# Shaping a minibinder against a YCII-related protein

The target is a bacterial YCII-related domain-containing protein, possibly a single domain of it. Its site combines a helix bearing methionine and tryptophan, nearby strands with aromatic side chains, and loops rich in glycine and proline.

Target sequence: MAQFIFTYHGGRKPESPEEGERMMQEWQHWAAGLGPALINPGNPVGITKVLTAEGPSDLPSPHPIMGFSILEAEDMDQALQLLGGCPHFQLGGTLEISEMMEMPS

Starting minibinder, 90 residues: SEMEDYIRRLLRILKKIPEKMDPDVLPSAMPAIAGAIQIIKIAKSDEQLEAVARLAYRWMKRYGDPEDPDVRELLEVLERLIEKLERRRR

Computed backbone of the complex, before any changes:
């Protein structure tokens, strides 16, 4: 088993209270499908800044994250399969998935 | 069981959070709220329940309207729940 960080990118906001309720139900259904593979509940992420050796950049991040979570899966193929159908896609967003490397203790 | 009672109480709280959270934050927080609901549904330990309760407390403290009496009540309920869960773990 390995752990994977996945990050939410882009996506629009729900445009009505009714869409918001529907999306919340879809998020709950999707999270239930992840089951015990979901390691933490995730966190929303606010503004992203880019810091360089010269200090804060005037250019925004090209792909700021909107939130993240951690998933446990056998490998990347299973992680991608588990993350399929994410409600974020319906809002025009994407996910990025990275395997978390273990460090020797 | 007592664990099932705490799960039920936390589920009720988590399902109210979307109604009381700052609407500018809520869209970004939906996955995390859904994840928290899933985690407590299958929780095996008081530690998992306490962690989710503390997260819910921080969400309401930071993103709830402090002038809303319902938000104040949720914070008080969460404080008492956290205290009970802490005592059970020790």
């Amino acid at each position: 088993m390995a752990q994977f960080i996945f990050t939410y990118h882009g996506g629009r906001k729900p445009e009505s209270p009714e869409e918001g309720e529907r999306m919340m139900q879809e998020w709950q259904h999707w999270a239930a499908g992840l089951g015990p593979a979901l390691i933490n509940p995730g966190n929303p992420v606010g503004i992203t800044k880019v810091l360089t050796a010269e200090g804060p950049s005037d250019l925004p991040s090209p792909h700021p994250i909107m939130g993240f979570s951690i998933l446990e899966a056998e490998d990347m193929d299973q992680a991608l399969q588990l993350l399929g159908g994410c409600p974020h896609f319906q809002l025009g967003g994407t996910l990025e998935i990275s395997e978390m490397m273990e460090m020797p203790s | 069981s007592e664990m099932e009672d705490y799960i039920r109480r936390l589920l009720r709280i988590l399902k109210k959070i979307p109604e009381k959270m700052d609407p500018d934050v809520l869209p970004s927080a939906m996955p995390a709220i859904a994840g928290a609901i899933q985690i407590i549904k299958i929780a095996k330990s008081d530690e998992q329940l306490e962690a989710v309760a503390r997260l819910a407390y921080r969400w309401m403290k930071r993103y709830g309207d402090p002038e809303d009496p319902d938000v104040r009540e949720l914070l008080e309920v969460l404080e008492r729940l956290i205290e009970k869960l802490e005592r059970r773990r020790r």

At the outset, the binder's second helix lies against the target helix around Met24 and Trp27, and reaches the target loops carrying Lys13 and Pro41. All structures and outcomes here are computed, and none has been checked by experiment. Each variant is made from, and compared with, the best design so far, called the parent.

## K15S, A34W and Q38V

The variant with K15S, A34W and Q38V comes out far behind in the prediction. In the parent, binder Ala34 fits against target Trp27 and Gln28, binder Gln38 meets target Ala31 and Ala32, and binder Lys15 has no lasting contact. The variant cannot be placed reliably. Tryptophan may be too large for the alanine's space, though the replacements are not tested separately.

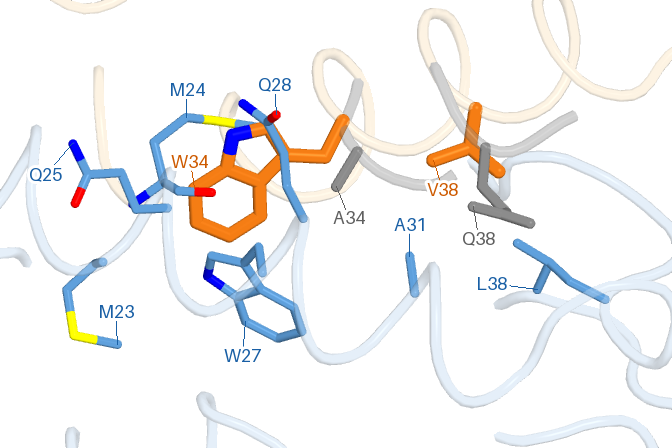
A34W and Q38V are laid onto the parent's pose near target Trp27, Gln28 and Ala31, with old side chains gray, new ones orange and target residues blue. Here and below, any dashes link polar atoms that lie close in one sampled model; only those that persist from model to model count as bonds in the text.

## M30I, A34D and Q38H

Combining M30I, A34D and Q38H gives a far inferior score, and no dependable binding mode emerges. The parent's Met30 spans target Gly20, Met24 and Trp27. A shorter, branched isoleucine may fit that surface poorly, while aspartate at binder position 34 would press a charge against the target's tryptophan.

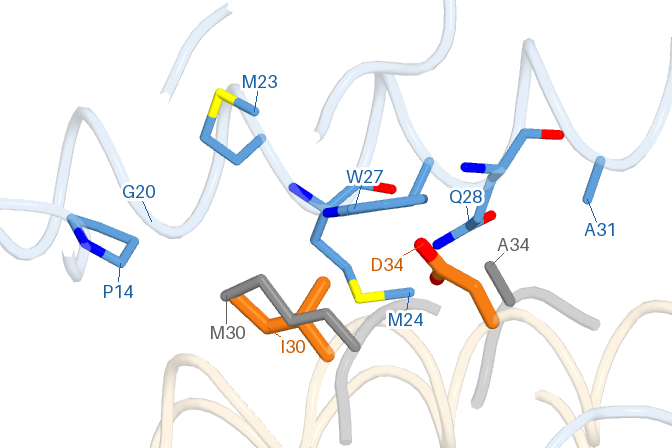
M30I and A34D are overlaid on the parent's pose beside target Met24, Trp27 and Gln28.

## P27S and A29T

With P27S and A29T, the design falls behind in the prediction. Binder Pro27 touches target Lys13 and Pro14, whereas serine reaches only Lys13, and threonine keeps the alanine's contact with target Pro44. Contacts along the target helix are both gained and lost. Giving up proline's nonpolar ring may be part of the cost, and the starting design remains the parent.

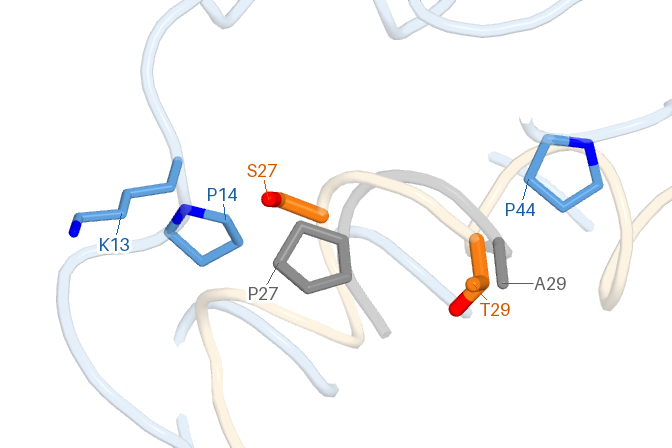
P27S and A29T appear with target Lys13, Pro14 and Pro44.

## L55I

L55I comes out ahead in the prediction and is carried forward. At this position in the binder's third helix, leucine and isoleucine both rest on target Pro41, so the contacts do not explain the gain. Branching closer to the backbone may fit the proline ring more snugly.

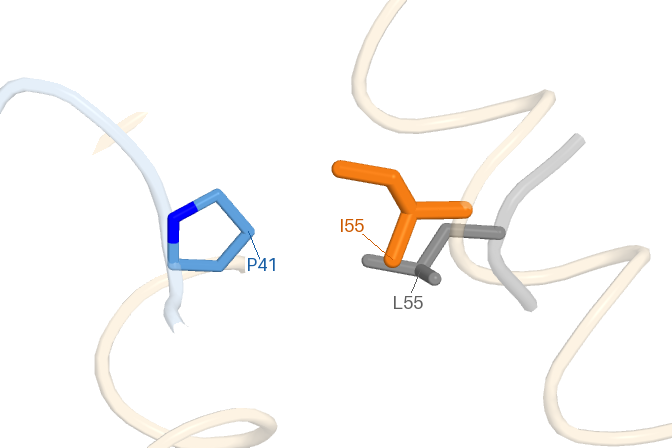
L55I is shown beside target Pro41.

## P27F, A32N and Y63R

Together, P27F, A32N and Y63R are superior by the score, and all three enter the parent. Binder Phe27 keeps proline's contacts with target Lys13 and Pro14 and extends to Gly11, Arg12, Met66, His88 and Leu91, so that its ring bridges a loop and a partly hydrophobic patch. Where binder Ala32 touches only target Gly42, asparagine also meets Asn43 and Pro44 and hydrogen-bonds to the backbone of Pro41 and Phe68.

Binder position 63 has no persistent contact either way. Elsewhere, binder Pro18 gains target Met24, while binder Ala29 and Met30 lose target Pro44 and Gly20, respectively. Both interface replacements plausibly help, but neither can be credited alone.

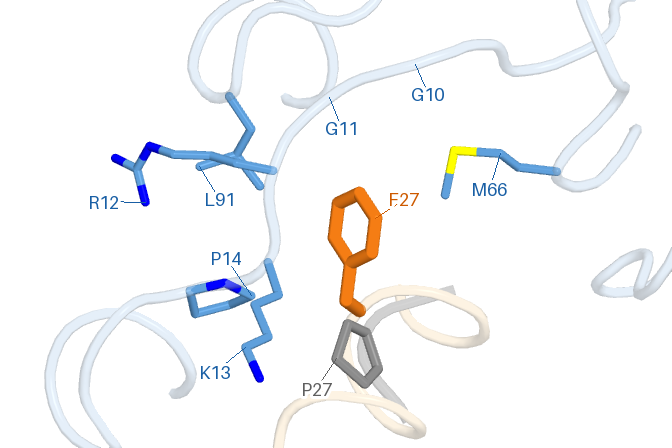
P27F is shown among target Gly11, Arg12, Lys13, Pro14, Met66 and Leu91.

## V52E

V52E puts the variant far behind in the prediction. Glutamate touches target Pro41 as valine does, but binder Ala36 loses that proline and binder Ile39 loses the target's own Ile39. A new hydrogen bond from binder Asn32 to the backbone of target Gly42 does not compensate. The likely problem is a charge partly buried against a nonpolar ring.

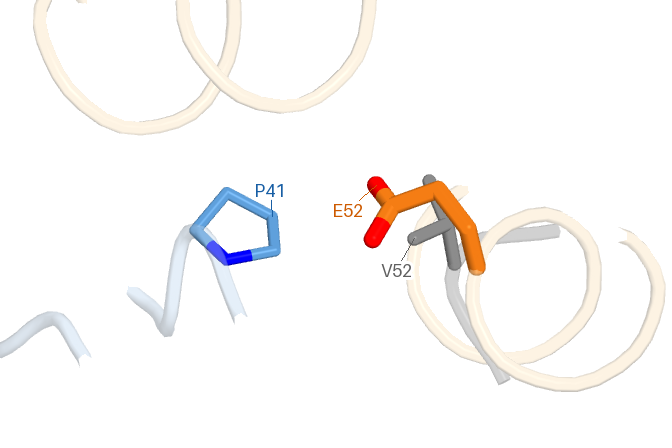
V52E is drawn next to target Pro41.

## I33L, I39L and W59L

The combination of I33L, I39L and W59L is far inferior by the score. Binder positions 33 and 59 keep their respective target partners, Met24 and Pro44. Binder Ile39, however, lies along target Leu38, Ile39, Asn40 and Pro41, and leucine retains only Pro41. Binder Val52 also loses that proline. This suggests that shape matters at position 39, although the other replacements may contribute.

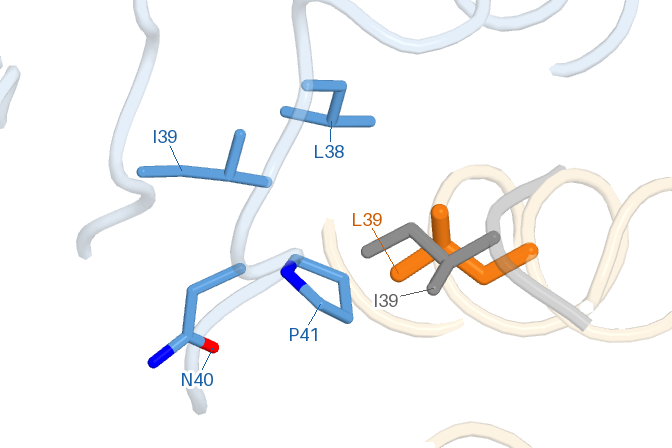
I39L faces target Leu38, Ile39, Asn40 and Pro41.

## F27D and A34I

Pairing F27D with A34I leaves the design behind its parent in the prediction. Of phenylalanine's broad footprint, aspartate keeps only target Lys13 and Pro14. Binder Ile34 still meets target Trp27 and Gln28, but its neighbors Ile33 and Ile37 lose touch with the target helix. The missing ring may hurt, and the added bulk may nudge the helices apart.

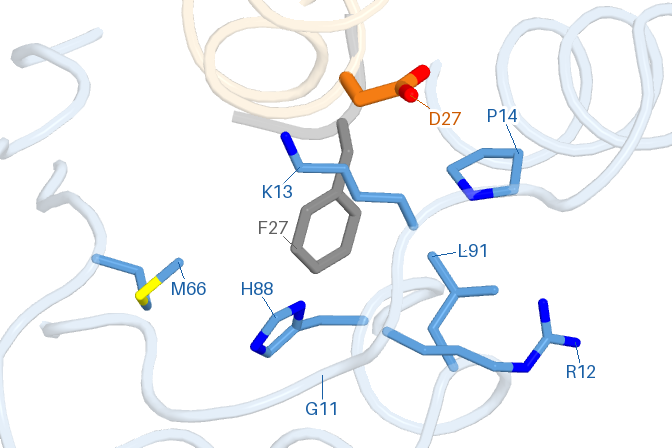
F27D appears with target Lys13, Pro14, Met66, His88 and Leu91.

## I39Q

By the score, I39Q is inferior. Glutamine hydrogen-bonds to the backbone of target Leu38 and Ile39, but of isoleucine's packing partners it keeps only Pro41. Binder Ala36 and Val52 both lose that proline. The new bonds apparently do not repay the lost packing and the cost of taking an amide out of water.

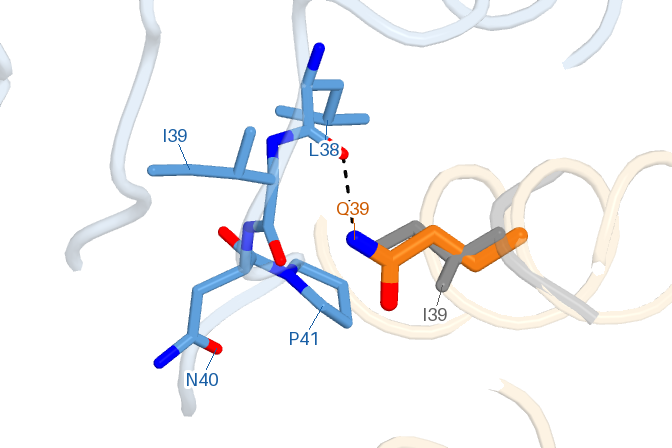
I39Q is shown along the target loop from Leu38 to Pro41.

## A34L

A34L alone comes out far behind in the prediction. Alanine sits against target Trp27 and Gln28, whereas the leucine variant has no trustworthy placement. Since both side chains are nonpolar, the likely cause is a lack of room between the helices.

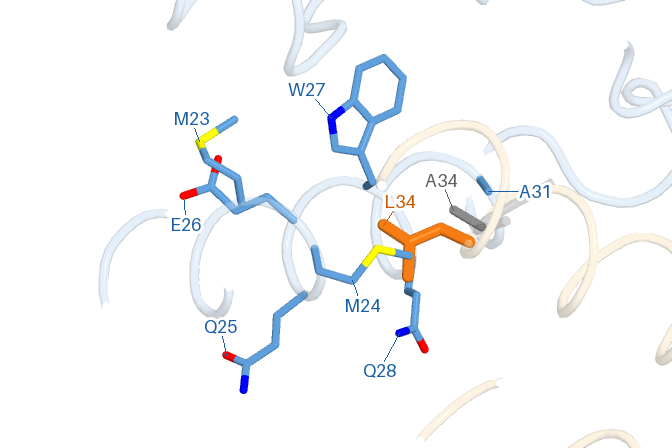
A34L is superimposed on the parent's pose near target Met24, Trp27 and Gln28.

## M30Q and A34F

The variant carrying M30Q and A34F scores as far inferior, and its position on the target is uncertain. Glutamine would bring a polar group to where methionine covers target Met23, Met24 and Trp27. Given the result for A34L, crowding by phenylalanine could be enough on its own.

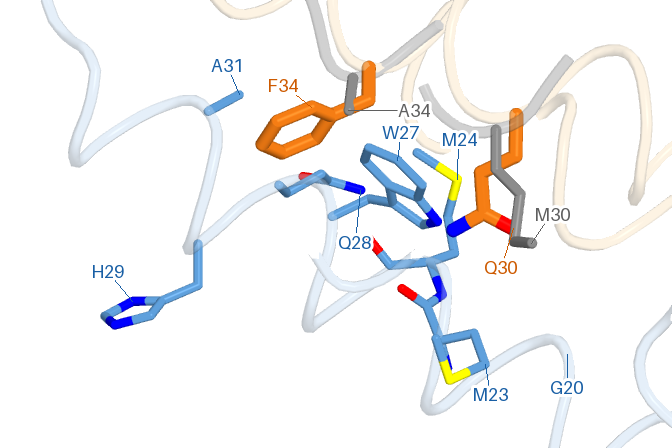
M30Q and A34F are laid onto the parent's pose by target Met23, Met24, Trp27 and Gln28.

## N32I and W59L

N32I with W59L comes out about level in the prediction, so the parent stays. Isoleucine gives up asparagine's backbone hydrogen bonds but still covers target Gly42, Asn43 and Pro44, while leucine takes over tryptophan's contact with Pro44. The hydrogen bonds seem dispensable here, although opposing effects of the two replacements could be cancelling.

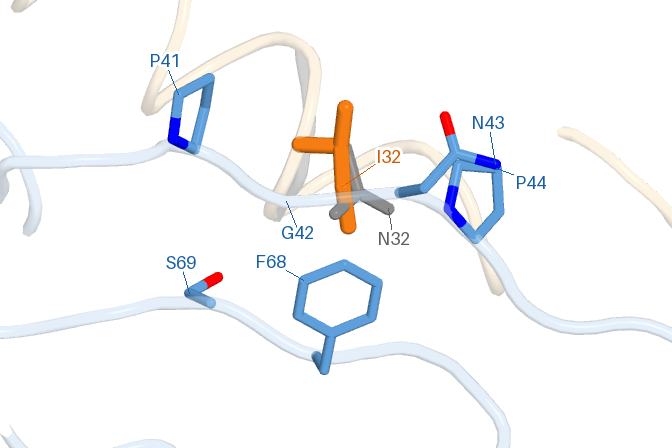
N32I is shown with target Pro41, Gly42, Asn43, Pro44 and Phe68.

## P31Y

The prediction places P31Y far behind. Binder Pro31 nestles against the aromatic rings of target Tyr8 and Trp27, and with tyrosine no convincing complex forms. A compact proline suits such aromatic faces, and the much longer side chain probably overfills the space.

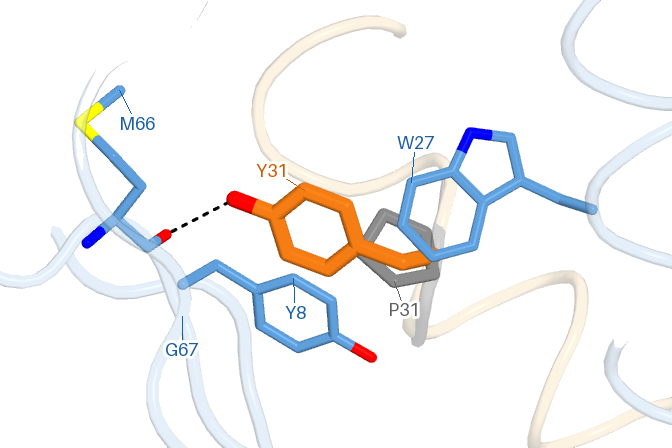
P31Y is drawn near target Tyr8, Trp27 and Met66.

## A51Q and W59F

A51Q and W59F together come out ahead in the prediction, and both are kept. Binder position 51 has no stable target contact before or after, and phenylalanine rests on target Pro44 as tryptophan does. Meanwhile, binder Ala29 regains target Pro44 and binder Met30 regains target Gly20. The smaller ring may let the second helix settle closer, but an indirect effect of Gln51 is also possible.

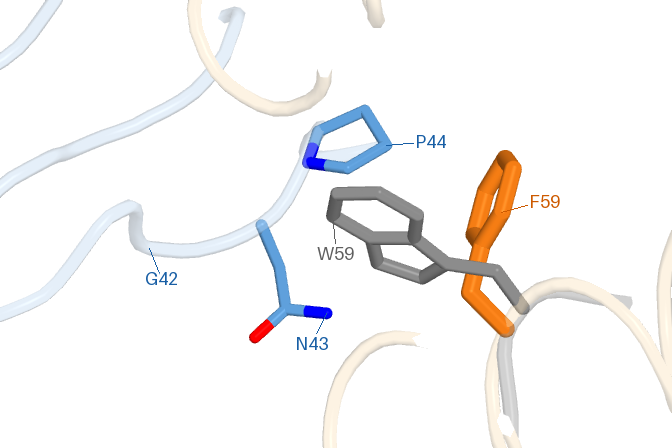
W59F appears beside target Gly42, Asn43 and Pro44.

## F27P, P31L and I55K

F27P, P31L and I55K yield a variant that is far inferior by the score, with no reliable docked arrangement. The replacements remove the ring that reaches target Met66 and Leu91, enlarge the residue facing target Tyr8 and Trp27, and bring a charge toward target Pro41. Any of these could contribute.

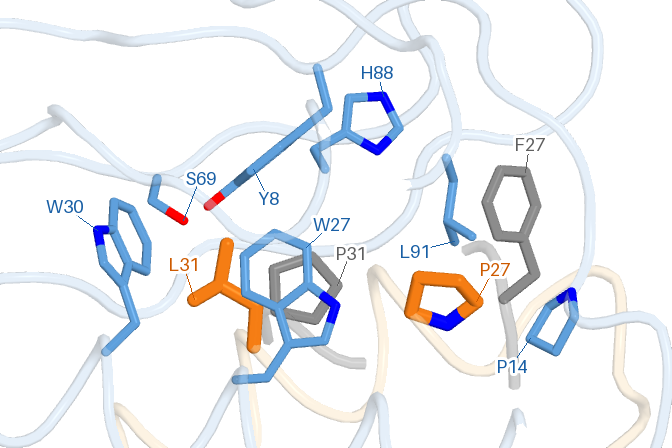
F27P and P31L are overlaid on the parent's pose among target Tyr8, Pro14, Trp27 and Leu91.

## A29L and A36S

With A29L and A36S, the variant trails in the prediction. Leucine keeps alanine's contact with target Pro44, but serine only grazes target Pro41. Binder Asn32 loses its hydrogen bond to target Pro41 and its packing on Gly42, though binder Gln48 gains a bond to the backbone of target Ile39. Extra bulk or polarity may shift how the binder sits on this loop.

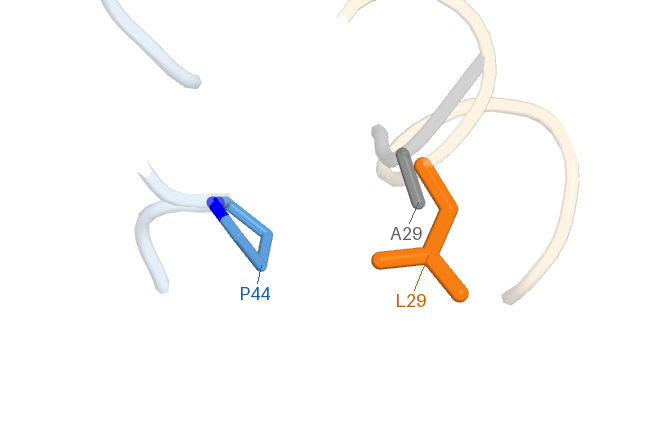
A29L is shown against target Pro44.

## F27Q

F27Q roughly ties with the parent by the score and is not adopted. Glutamine loses phenylalanine's reach to target Met66 and Leu91, but it stays against Lys13 and Pro14 and hydrogen-bonds to the backbone of Gly11 and Arg12. At this loop, polar bonds appear able to stand in for nonpolar coverage.

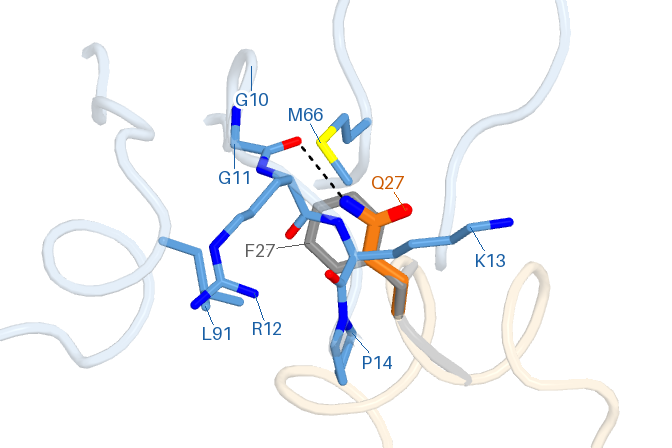
F27Q is drawn with target Gly11, Arg12, Lys13, Pro14, Met66 and Leu91.

## M30W

M30W proves inferior by the score. Tryptophan touches target Gly20, Met23, Met24 and Trp27 just as methionine does, so the contacts leave the result unexplained. A flexible chain may follow this surface better than a rigid double ring.

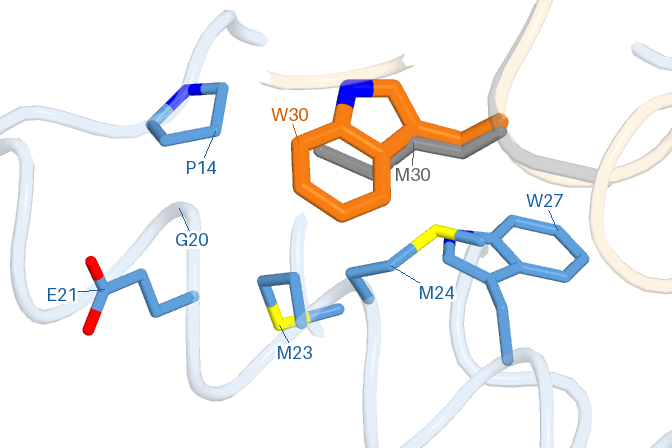
M30W appears among target Gly20, Met23, Met24 and Trp27.

## The resulting design

The best design carries P27F, A32N, A51Q, L55I, W59F and Y63R. It comes out far ahead of the start in the prediction, and its interface is modelled with confidence.

Final sequence: SEMEDYIRRLLRILKKIPEKMDPDVLFSAMPNIAGAIQIIKIAKSDEQLEQVARIAYRFMKRRGDPEDPDVRELLEVLERLIEKLERRRR

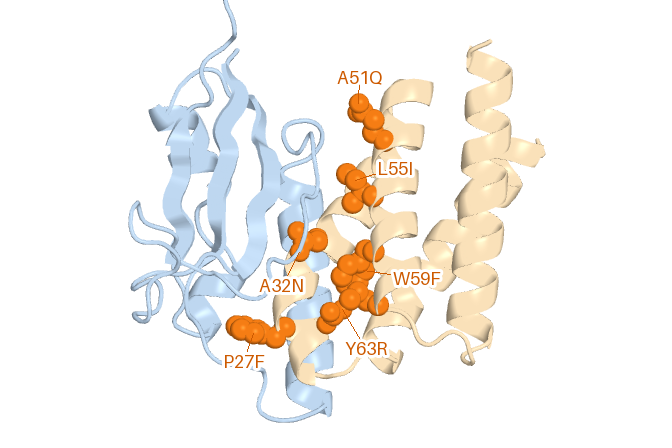
The whole final complex has the target in pale blue and the binder in pale orange, with side chains that differ from the start as orange spheres.

## What this target wants from a binder

Against the target helix around Trp27, the predictions favor a close fit from the binder's flexible Met30, compact Pro31 and small Ala34. Every variant that alters one of these falls behind, and extra bulk at positions 31 and 34 looks especially risky.

Around target Pro41, they favor nonpolar binder residues of particular shapes: Ala36, Ile39, Val52 and Ile55. Charged or polar side chains are best avoided there, even when they add hydrogen bonds. Near target Pro44, the preferred set is binder Ala29, Asn32 and Phe59, although isoleucine at 32 with leucine at 59 does about as well as asparagine with tryptophan.

At the target's Lys13 loop, the predictions allow a choice. Binder position 27 can be a phenylalanine that reaches target Met66 and Leu91 or a glutamine that bonds to the loop backbone. The shorter serine and aspartate, each tried only alongside another replacement, do neither and look less promising.